The target is an SMI1/KNR4 family protein from Burkholderiales.

Target sequence: MDAKLVSAIDELKILSAGKRIKTPAPDDVLISNYEKEIGFLFSDEYRLFLKDASTIFFGVMEPLVVTDERNDRCELSLAIQKARQIGLPFDWLPICEDNGDYYCIIPDGKIRFWSPDGVTVESWASLAEWINDVWISRG

Starting nanobody (VHH) binder, numbered sequentially along the chain: QLQLVESGGGLVQAGGSLRLSCTASGSTGLAGWFRQGPGKEREFVAYITGSGTSTYYADSVKGRFTISRDNAKNTLYLQMNSLKSEDTAVYYCAANDLTQVQKSVWGKGTRVTVSS

A model of the two together, with the target as the first chain:
Amino acid sequence: MDAKLVSAIDELKILSAGKRIKTPAPDDVLISNYEKEIGFLFSDEYRLFLKDASTIFFGVMEPLVVTDERNDRCELSLAIQKARQIGLPFDWLPICEDNGDYYCIIPDGKIRFWSPDGVTVESWASLAEWINDVWISRG
Amino acid sequence: QLQLVESGGGLVQAGGSLRLSCTASGSTGLAGWFRQGPGKEREFVAYITGSGTSTYYADSVKGRFTISRDNAKNTLYLQMNSLKSEDTAVYYCAANDLTQVQKSVWGKGTRVTVSS
Repeated sequence: MDAKLVSAIDELKILSAGKRIKTPAPDDVLISNYEKEIGFLFSDEYRLFLKDASTIFFGVMEPLVVTDERNDRCELSLAIQKARQIGLPFDWLPICEDNGDYYCIIPDGKIRFWSPDGVTVESWASLAEWINDVWISRG
Repeated sequence: QLQLVESGGGLVQAGGSLRLSCTASGSTGLAGWFRQGPGKEREFVAYITGSGTSTYYADSVKGRFTISRDNAKNTLYLQMNSLKSEDTAVYYCAANDLTQVQKSVWGKGTRVTVSS
């Protein structure tokens, strides 16, 4: 488990003053059902992010959530369906939407920003770096 | 390691039909078909989820092509109806390898030629 990720989530919890959206954090069973449905195995880091960070209410970022309420606009499986229909590579995993574009985990574990209208060079080495440089710093 | 082998390509007249198959050496997750026409970049054709409950199509093939899978046979299918000359391409299958985090594998492709 990446110690920088735990530290970034702890800082995010402090900055948010413990605020969370009303959607409950997922357990491991629900996460495993999502993996099977969408056809990916999630990293341990992303599982931790889903359980501990994804429901934190902070700044302007609204990460995609794993939830039984499949009509939530930020719900992961719906977002994957929408992103794939507009050209997202199927081995990229969106984790947060930004005005019709997506922050994604790519196969080597880095985070990339993806848009159907073009590519960017922006890259973050890890979820921890994305939390610090995007979620916290831009929020 | 997961391997994918496409079959069923060939020459067909415009308006005709063709069924492609992709046989996997093991269980797969998210899977799909892609194609690369002459002088073009590879493009998405269709996806299907690991369970087979959801399917997605490129607009250019929607209503004409149907993706399906038979998990007991580790086989993915693409039924292509009302074929057009624009459908001429090498068709590739791809699938997520469920033994590895975010890993996909590609087949070698099968050629489809639609004559006018």

All structures and binding effects described here are computed predictions, not measurements.

Problem: Is predicted binding preserved, improved, or reduced following the binder mutation V101→M?

Solution: Greatly reduced. V101 rests against the target's loop residues L41, F42 and S43, whereas methionine yields no reliable model of the complex. Its longer, flexible side chain may fit this loop poorly. The starting design remains the baseline.

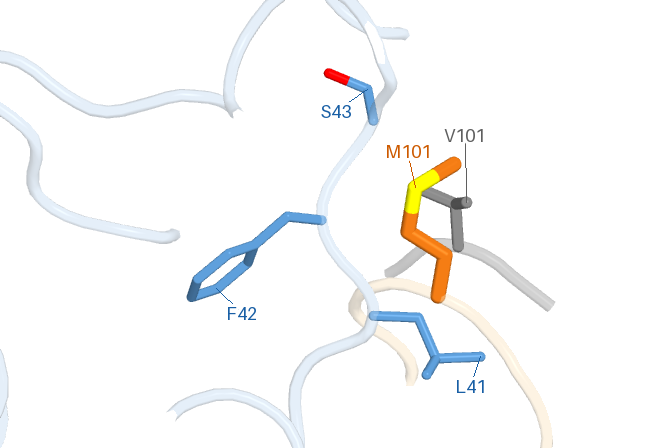
V101→M, with the old side chain in gray, the new one in orange, and target residues L41, F42 and S43 in blue. In every panel, a dashed line is a polar contact in that particular model; the text follows the consensus of the predictions, so the two can differ.

Problem: Should the Y56→N variant be considered a downgrade from the baseline?

Solution: No, it is predicted to be a lateral move. Tyrosine lies against Q81 and Q85 on a target helix. Asparagine touches only Q85 but hydrogen-bonds to it, perhaps offsetting the lost packing, which includes binder Y47's contact with target F90. The baseline keeps Y56.

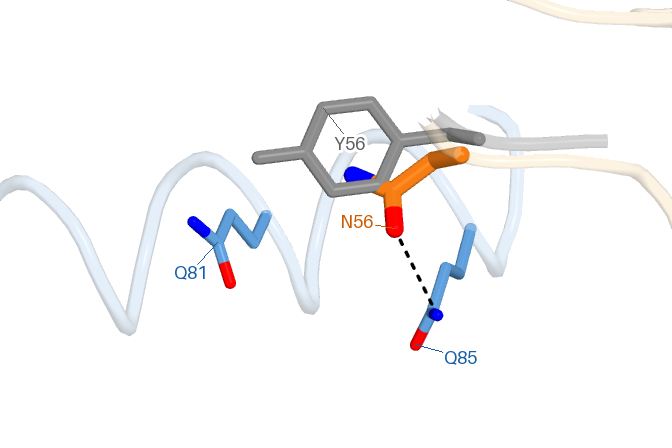
Y56→N beside target residues Q81 and Q85.

Problem: Would Q102→F likely compromise the binder's hold on the target?

Solution: Yes, a weaker hold is predicted. Q102 contacts target F40 and I105 and hydrogen-bonds to the backbone of target D91 and I105. A phenyl ring cannot make those bonds, which may be why this variant cannot be placed with confidence. Glutamine stays.

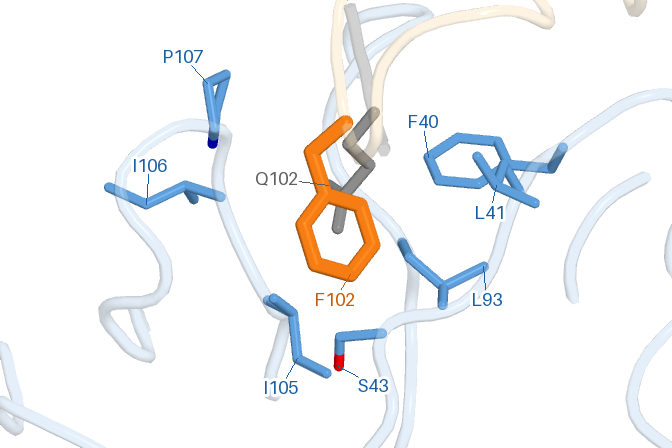
Q102→F with target residues including F40, L93 and I105.

Problem: Does V101→W preserve, improve, or reduce modelled binding?

Solution: It reduces it, so valine stays. No dependable bound arrangement emerges. Tryptophan may be too bulky for valine's place on the target's L41–S43 loop, although size cannot be everything, since the smaller methionine fares worse.

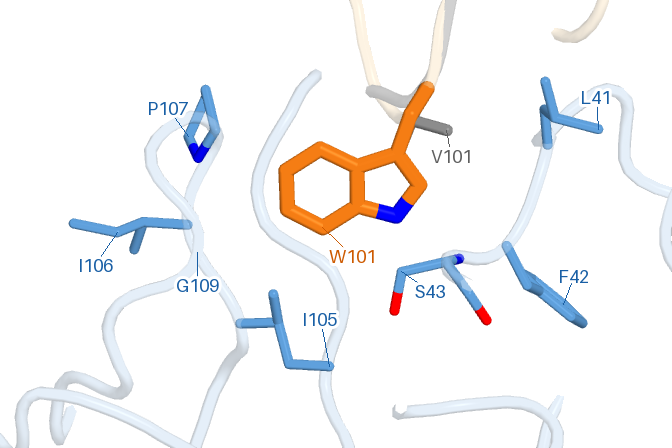
V101→W with target residues including L41, F42, S43 and P107.

Problem: We would like to know whether Q102→W is a downgrade from the baseline.

Solution: Yes, a large predicted downgrade, and it is dropped. The binder's position becomes uncertain. A bulky indole ring probably cannot reproduce the hydrogen bonds between glutamine's slim amide and the target backbone.

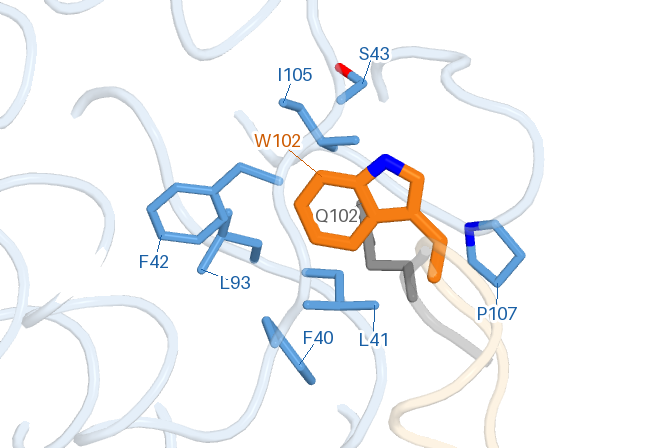
Q102→W with target residues including F40, I105 and P107.

Problem: Is Y56→R likely to loosen the binder's hold?

Solution: Yes, the hold is expected to loosen, and tyrosine stays. Tyrosine meets target Q81 and Q85, but arginine gives no trustworthy pose. As neutral asparagine is tolerated, the trouble may be a long, positive side chain near a target helix already carrying K82 and R84.

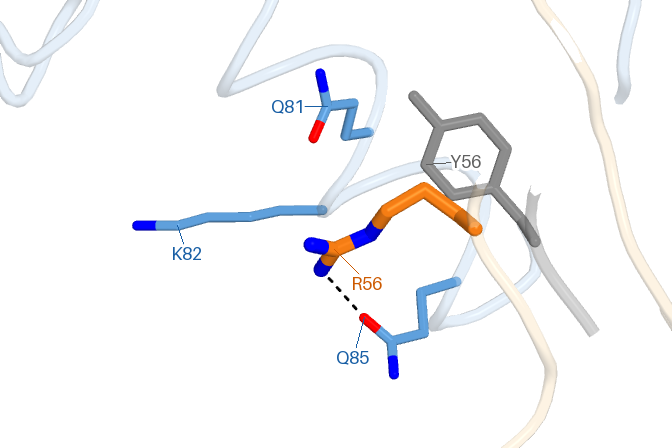
Y56→R beside target residues Q81, K82 and Q85.

Problem: Is computed binding preserved, improved, or reduced after V101→S?

Solution: Reduced, and the baseline is unchanged. The model settles on no convincing complex. Small, polar serine probably offers too little nonpolar surface to target L41 and F42, so avoiding bulk is not enough here.

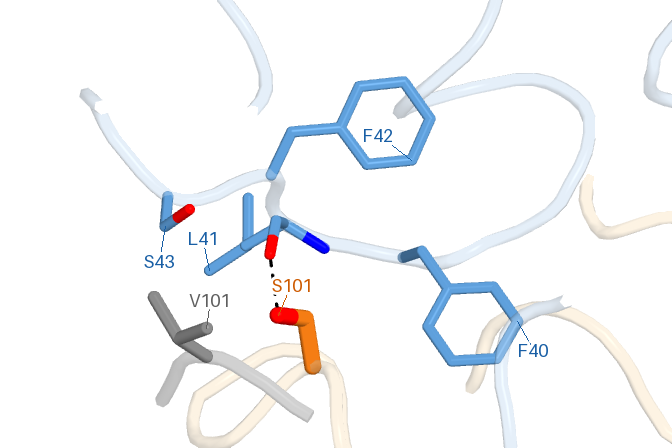
V101→S beside target residues F40, L41, F42 and S43.

Problem: Does T53→S count as a downgrade from the baseline?

Solution: No, it is a predicted upgrade and becomes the new baseline. The mutation removes a methyl group from the binder's second antigen-binding loop. Neither residue touches the target consistently, so the contacts do not explain the gain.

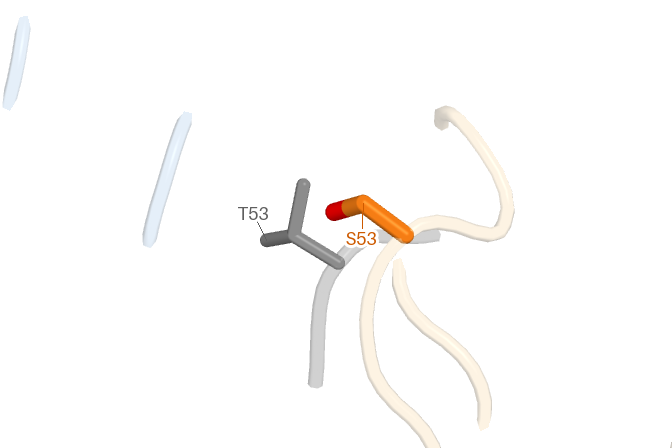
T53→S, with no target residue near enough to draw.

Problem: Would N96→M likely compromise the hold on the target?

Solution: Unlikely; the hold is predicted to tighten. In the baseline, N96 touches target F40 and F90 and hydrogen-bonds to the backbone of target G39. Methionine gives up that bond, keeps both aromatic neighbours and reaches target D91. A flexible, nonpolar chain plausibly suits these rings better than an amide. M96 joins S53 in the baseline.

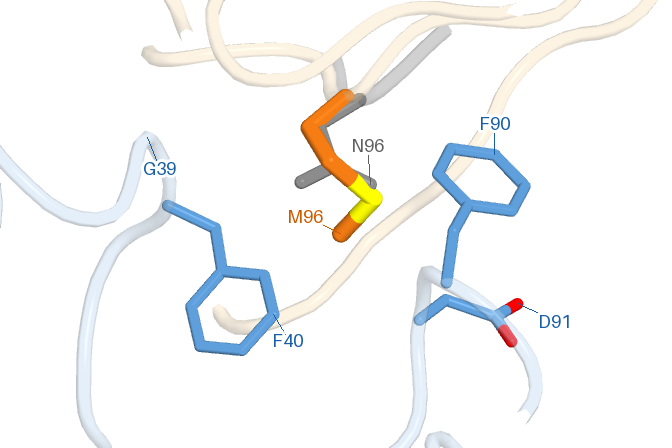
N96→M among target residues G39, F40, F90 and D91.

Problem: Following M96→V, is predicted binding preserved, improved, or reduced?

Solution: Sharply reduced. Valine keeps target F40 but loses F90 and D91, suggesting that this position needs reach as well as hydrophobicity. Binder Y47 and S104 also part from F90, and a new contact between binder T49 and target E37 evidently does not compensate. Methionine stays.

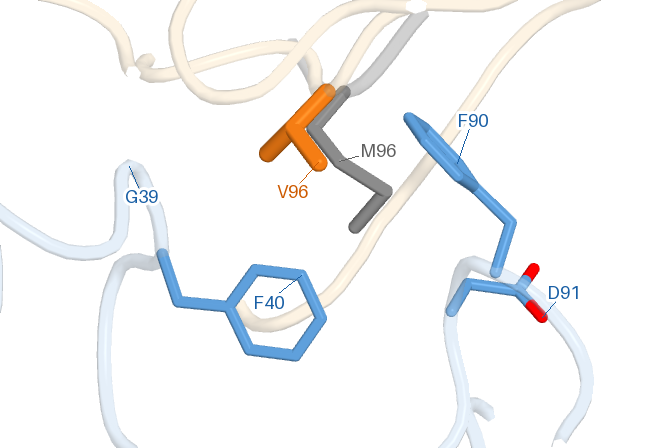
M96→V among target residues G39, F40, F90 and D91.

Problem: Should we regard T99→S as a step down from the baseline?

Solution: No, the prediction is essentially level. Both residues only graze target L41, so threonine's extra methyl group appears to matter little. The baseline keeps T99.

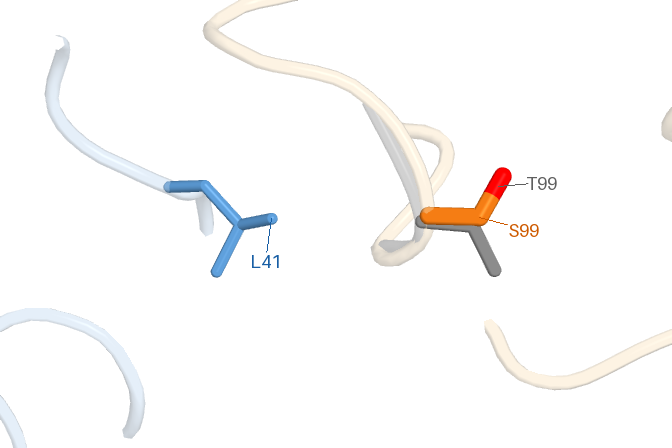
T99→S near target residue L41.

Problem: Would A94→P be expected to weaken the binder's grip?

Solution: Unlikely; the modelled grip is about the same. Alanine and proline both sit against target F90, and proline's rigid ring seems to be accommodated without adding anything. The mutation is not carried forward.

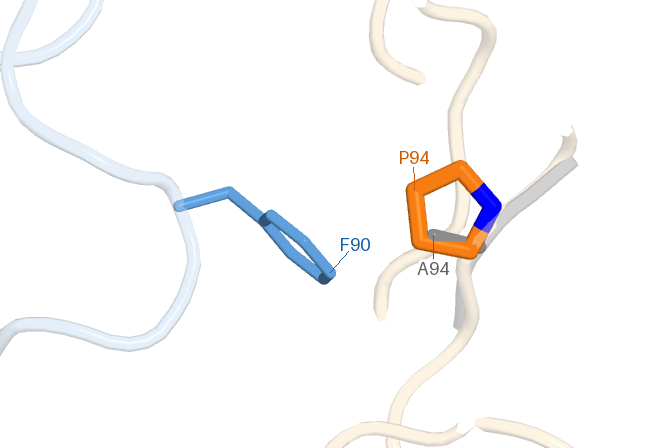
A94→P beside target residue F90.

Problem: Does Q102→N leave predicted binding preserved, improved, or reduced?

Solution: Reduced. In the current baseline, Q102 hydrogen-bonds to the backbone of target D91 and I105, pairs its own backbone with target L41, and touches I105 and P107. Asparagine instead bonds to the backbone of target I106 and touches F40 and P107. One carbon shorter, it probably cannot reach glutamine's partners.

Elsewhere, binder L30 loses target R84, while binder T49 gains target I38 and binder G50 forms backbone hydrogen bonds with target E37 and I38. Glutamine stays.

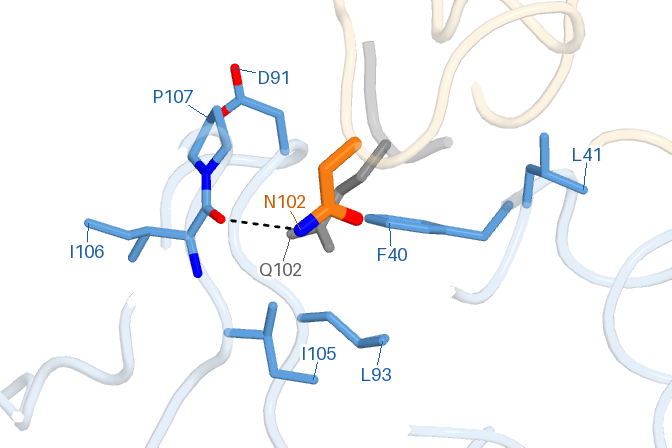
Q102→N with target residues including D91, I105, I106 and P107.

Problem: This round applies Q102→W to the baseline carrying S53 and M96. Is it a downgrade here?

Solution: Yes, again a large predicted downgrade, and it is dropped. Glutamine's hydrogen-bonded arrangement gives way to an unresolved pose. The same result in both backgrounds suggests a local mismatch.

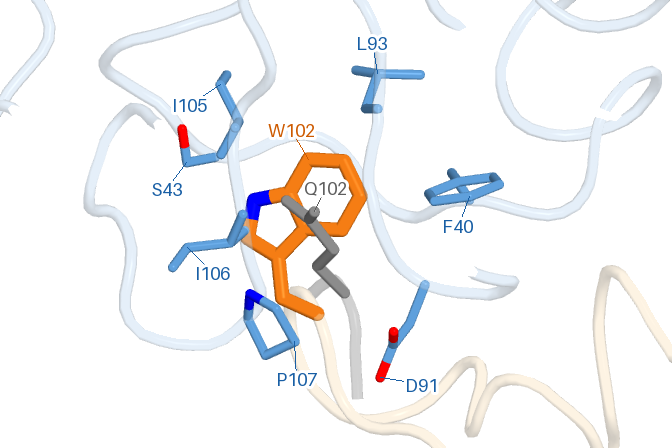
Q102→W with target residues including F40, D91 and I105.

Problem: Would Q102→Y likely compromise the binder's hold?

Solution: Yes, the computed hold weakens. Tyrosine hydrogen-bonds to the side chain and backbone of target S43 and lies against S43, I105 and G109. Glutamine's bonds to target L41, D91 and I105 disappear, and the new ones are apparently no substitute. The baseline keeps Q102.

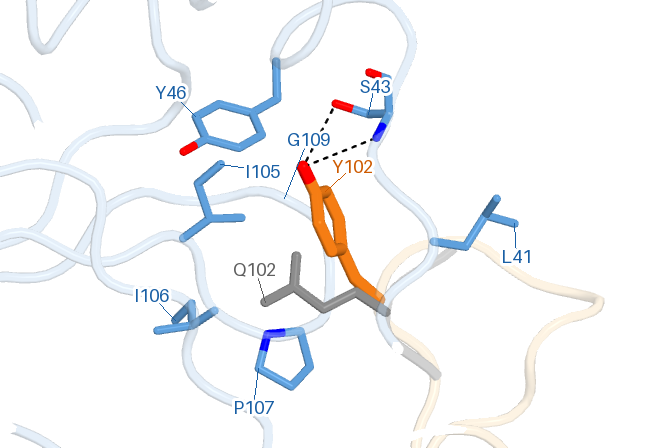
Q102→Y with target residues including S43, I105 and G109.

Problem: Is modelled binding preserved, improved, or reduced by V101→H?

Solution: Reduced, so valine stays. Valine touches target F42 and S43 in this baseline, and histidine touches both plus L41, so the contacts alone do not explain the loss. Taken with the earlier rounds, the result suggests a preference for a compact, branched, nonpolar side chain.

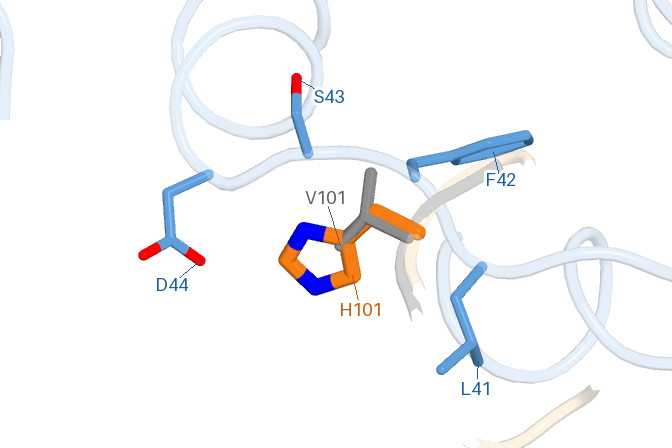
V101→H beside target residues L41, F42, S43 and D44.

Problem: We would like to know whether T55→S should be considered a downgrade.

Solution: No, it is essentially a lateral move in the prediction. Threonine just brushes target Q85 and serine makes no lasting contact, so there is probably little to lose. T55 is retained.

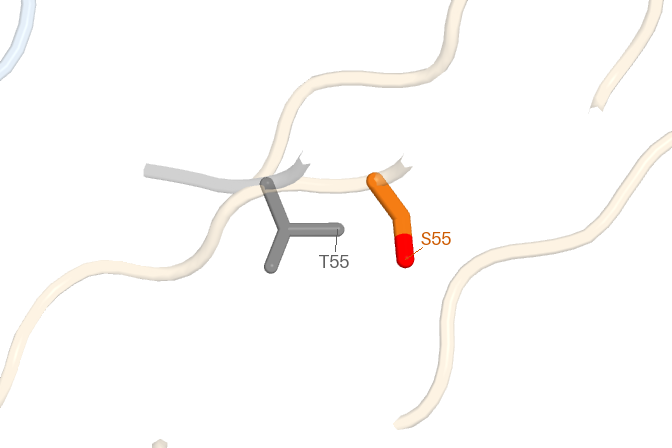
T55→S, with no target residue close enough to show.

Problem: Is L30→Y likely to compromise the hold on the target?

Solution: Unlikely; a tighter hold is predicted, and Y30 enters the baseline. Like leucine, tyrosine lies against target R84 and F90 and shares a backbone hydrogen bond with target G39. Its ring may suit the flat arginine and phenylalanine groups better.

Binder T49 also gains target I38, and binder G50 pairs its backbone with target E37 and I38. These contacts may help, but they also appear with Q102→N, so they do not guarantee a gain.

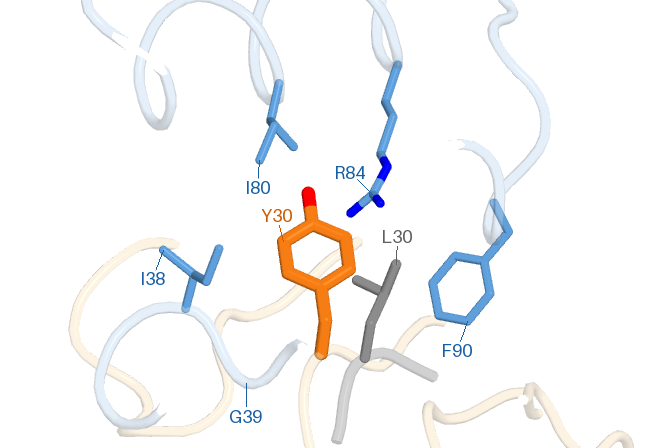
L30→Y with target residues including I38, G39, R84 and F90.

The best design overall combines L30→Y, T53→S and N96→M, and its predicted binding is far better than that of the starting design.

Final sequence: QLQLVESGGGLVQAGGSLRLSCTASGSTGYAGWFRQGPGKEREFVAYITGSGSSTYYADSVKGRFTISRDNAKNTLYLQMNSLKSEDTAVYYCAAMDLTQVQKSVWGKGTRVTVSS

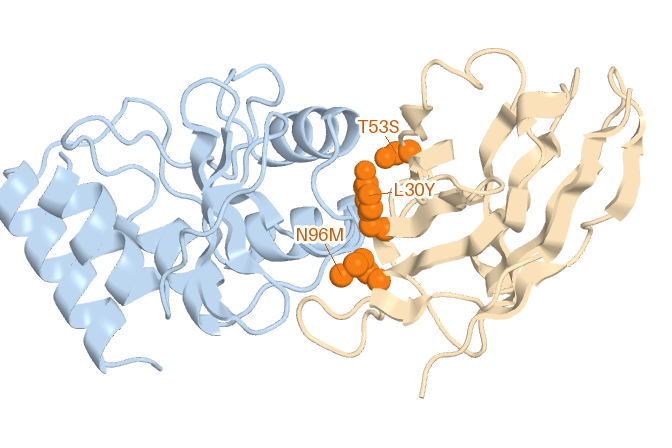
The final complex, with the target in pale blue, the binder in pale orange, and the side chains changed by L30→Y, T53→S and N96→M as orange spheres.

What does this target want from a binder? The predictions favor aromatic and nonpolar side chains around target F90, supplied by binder Y30, F34, Y47, A94 and M96. Position 30 does better with tyrosine than leucine, and position 96 with a flexible, nonpolar chain long enough to meet both target F40 and F90.

They also favor glutamine at binder position 102, bonded to the backbone of target D91 and I105, and compact valine at 101 against the target's L41–S43 loop. In the final model, binder S104 hydrogen-bonds to target D91, and binder G50 and S51 pair with the target backbone around E37, though these binder positions are untested. Serine is preferred at 53 for no evident structural reason, while 55, 56, 94 and 99 tolerate some change.

The binder mutations to avoid, according to the predictions, are aromatic rings or a shorter amide at 102, larger or polar residues at 101, valine at 96 and arginine at 56.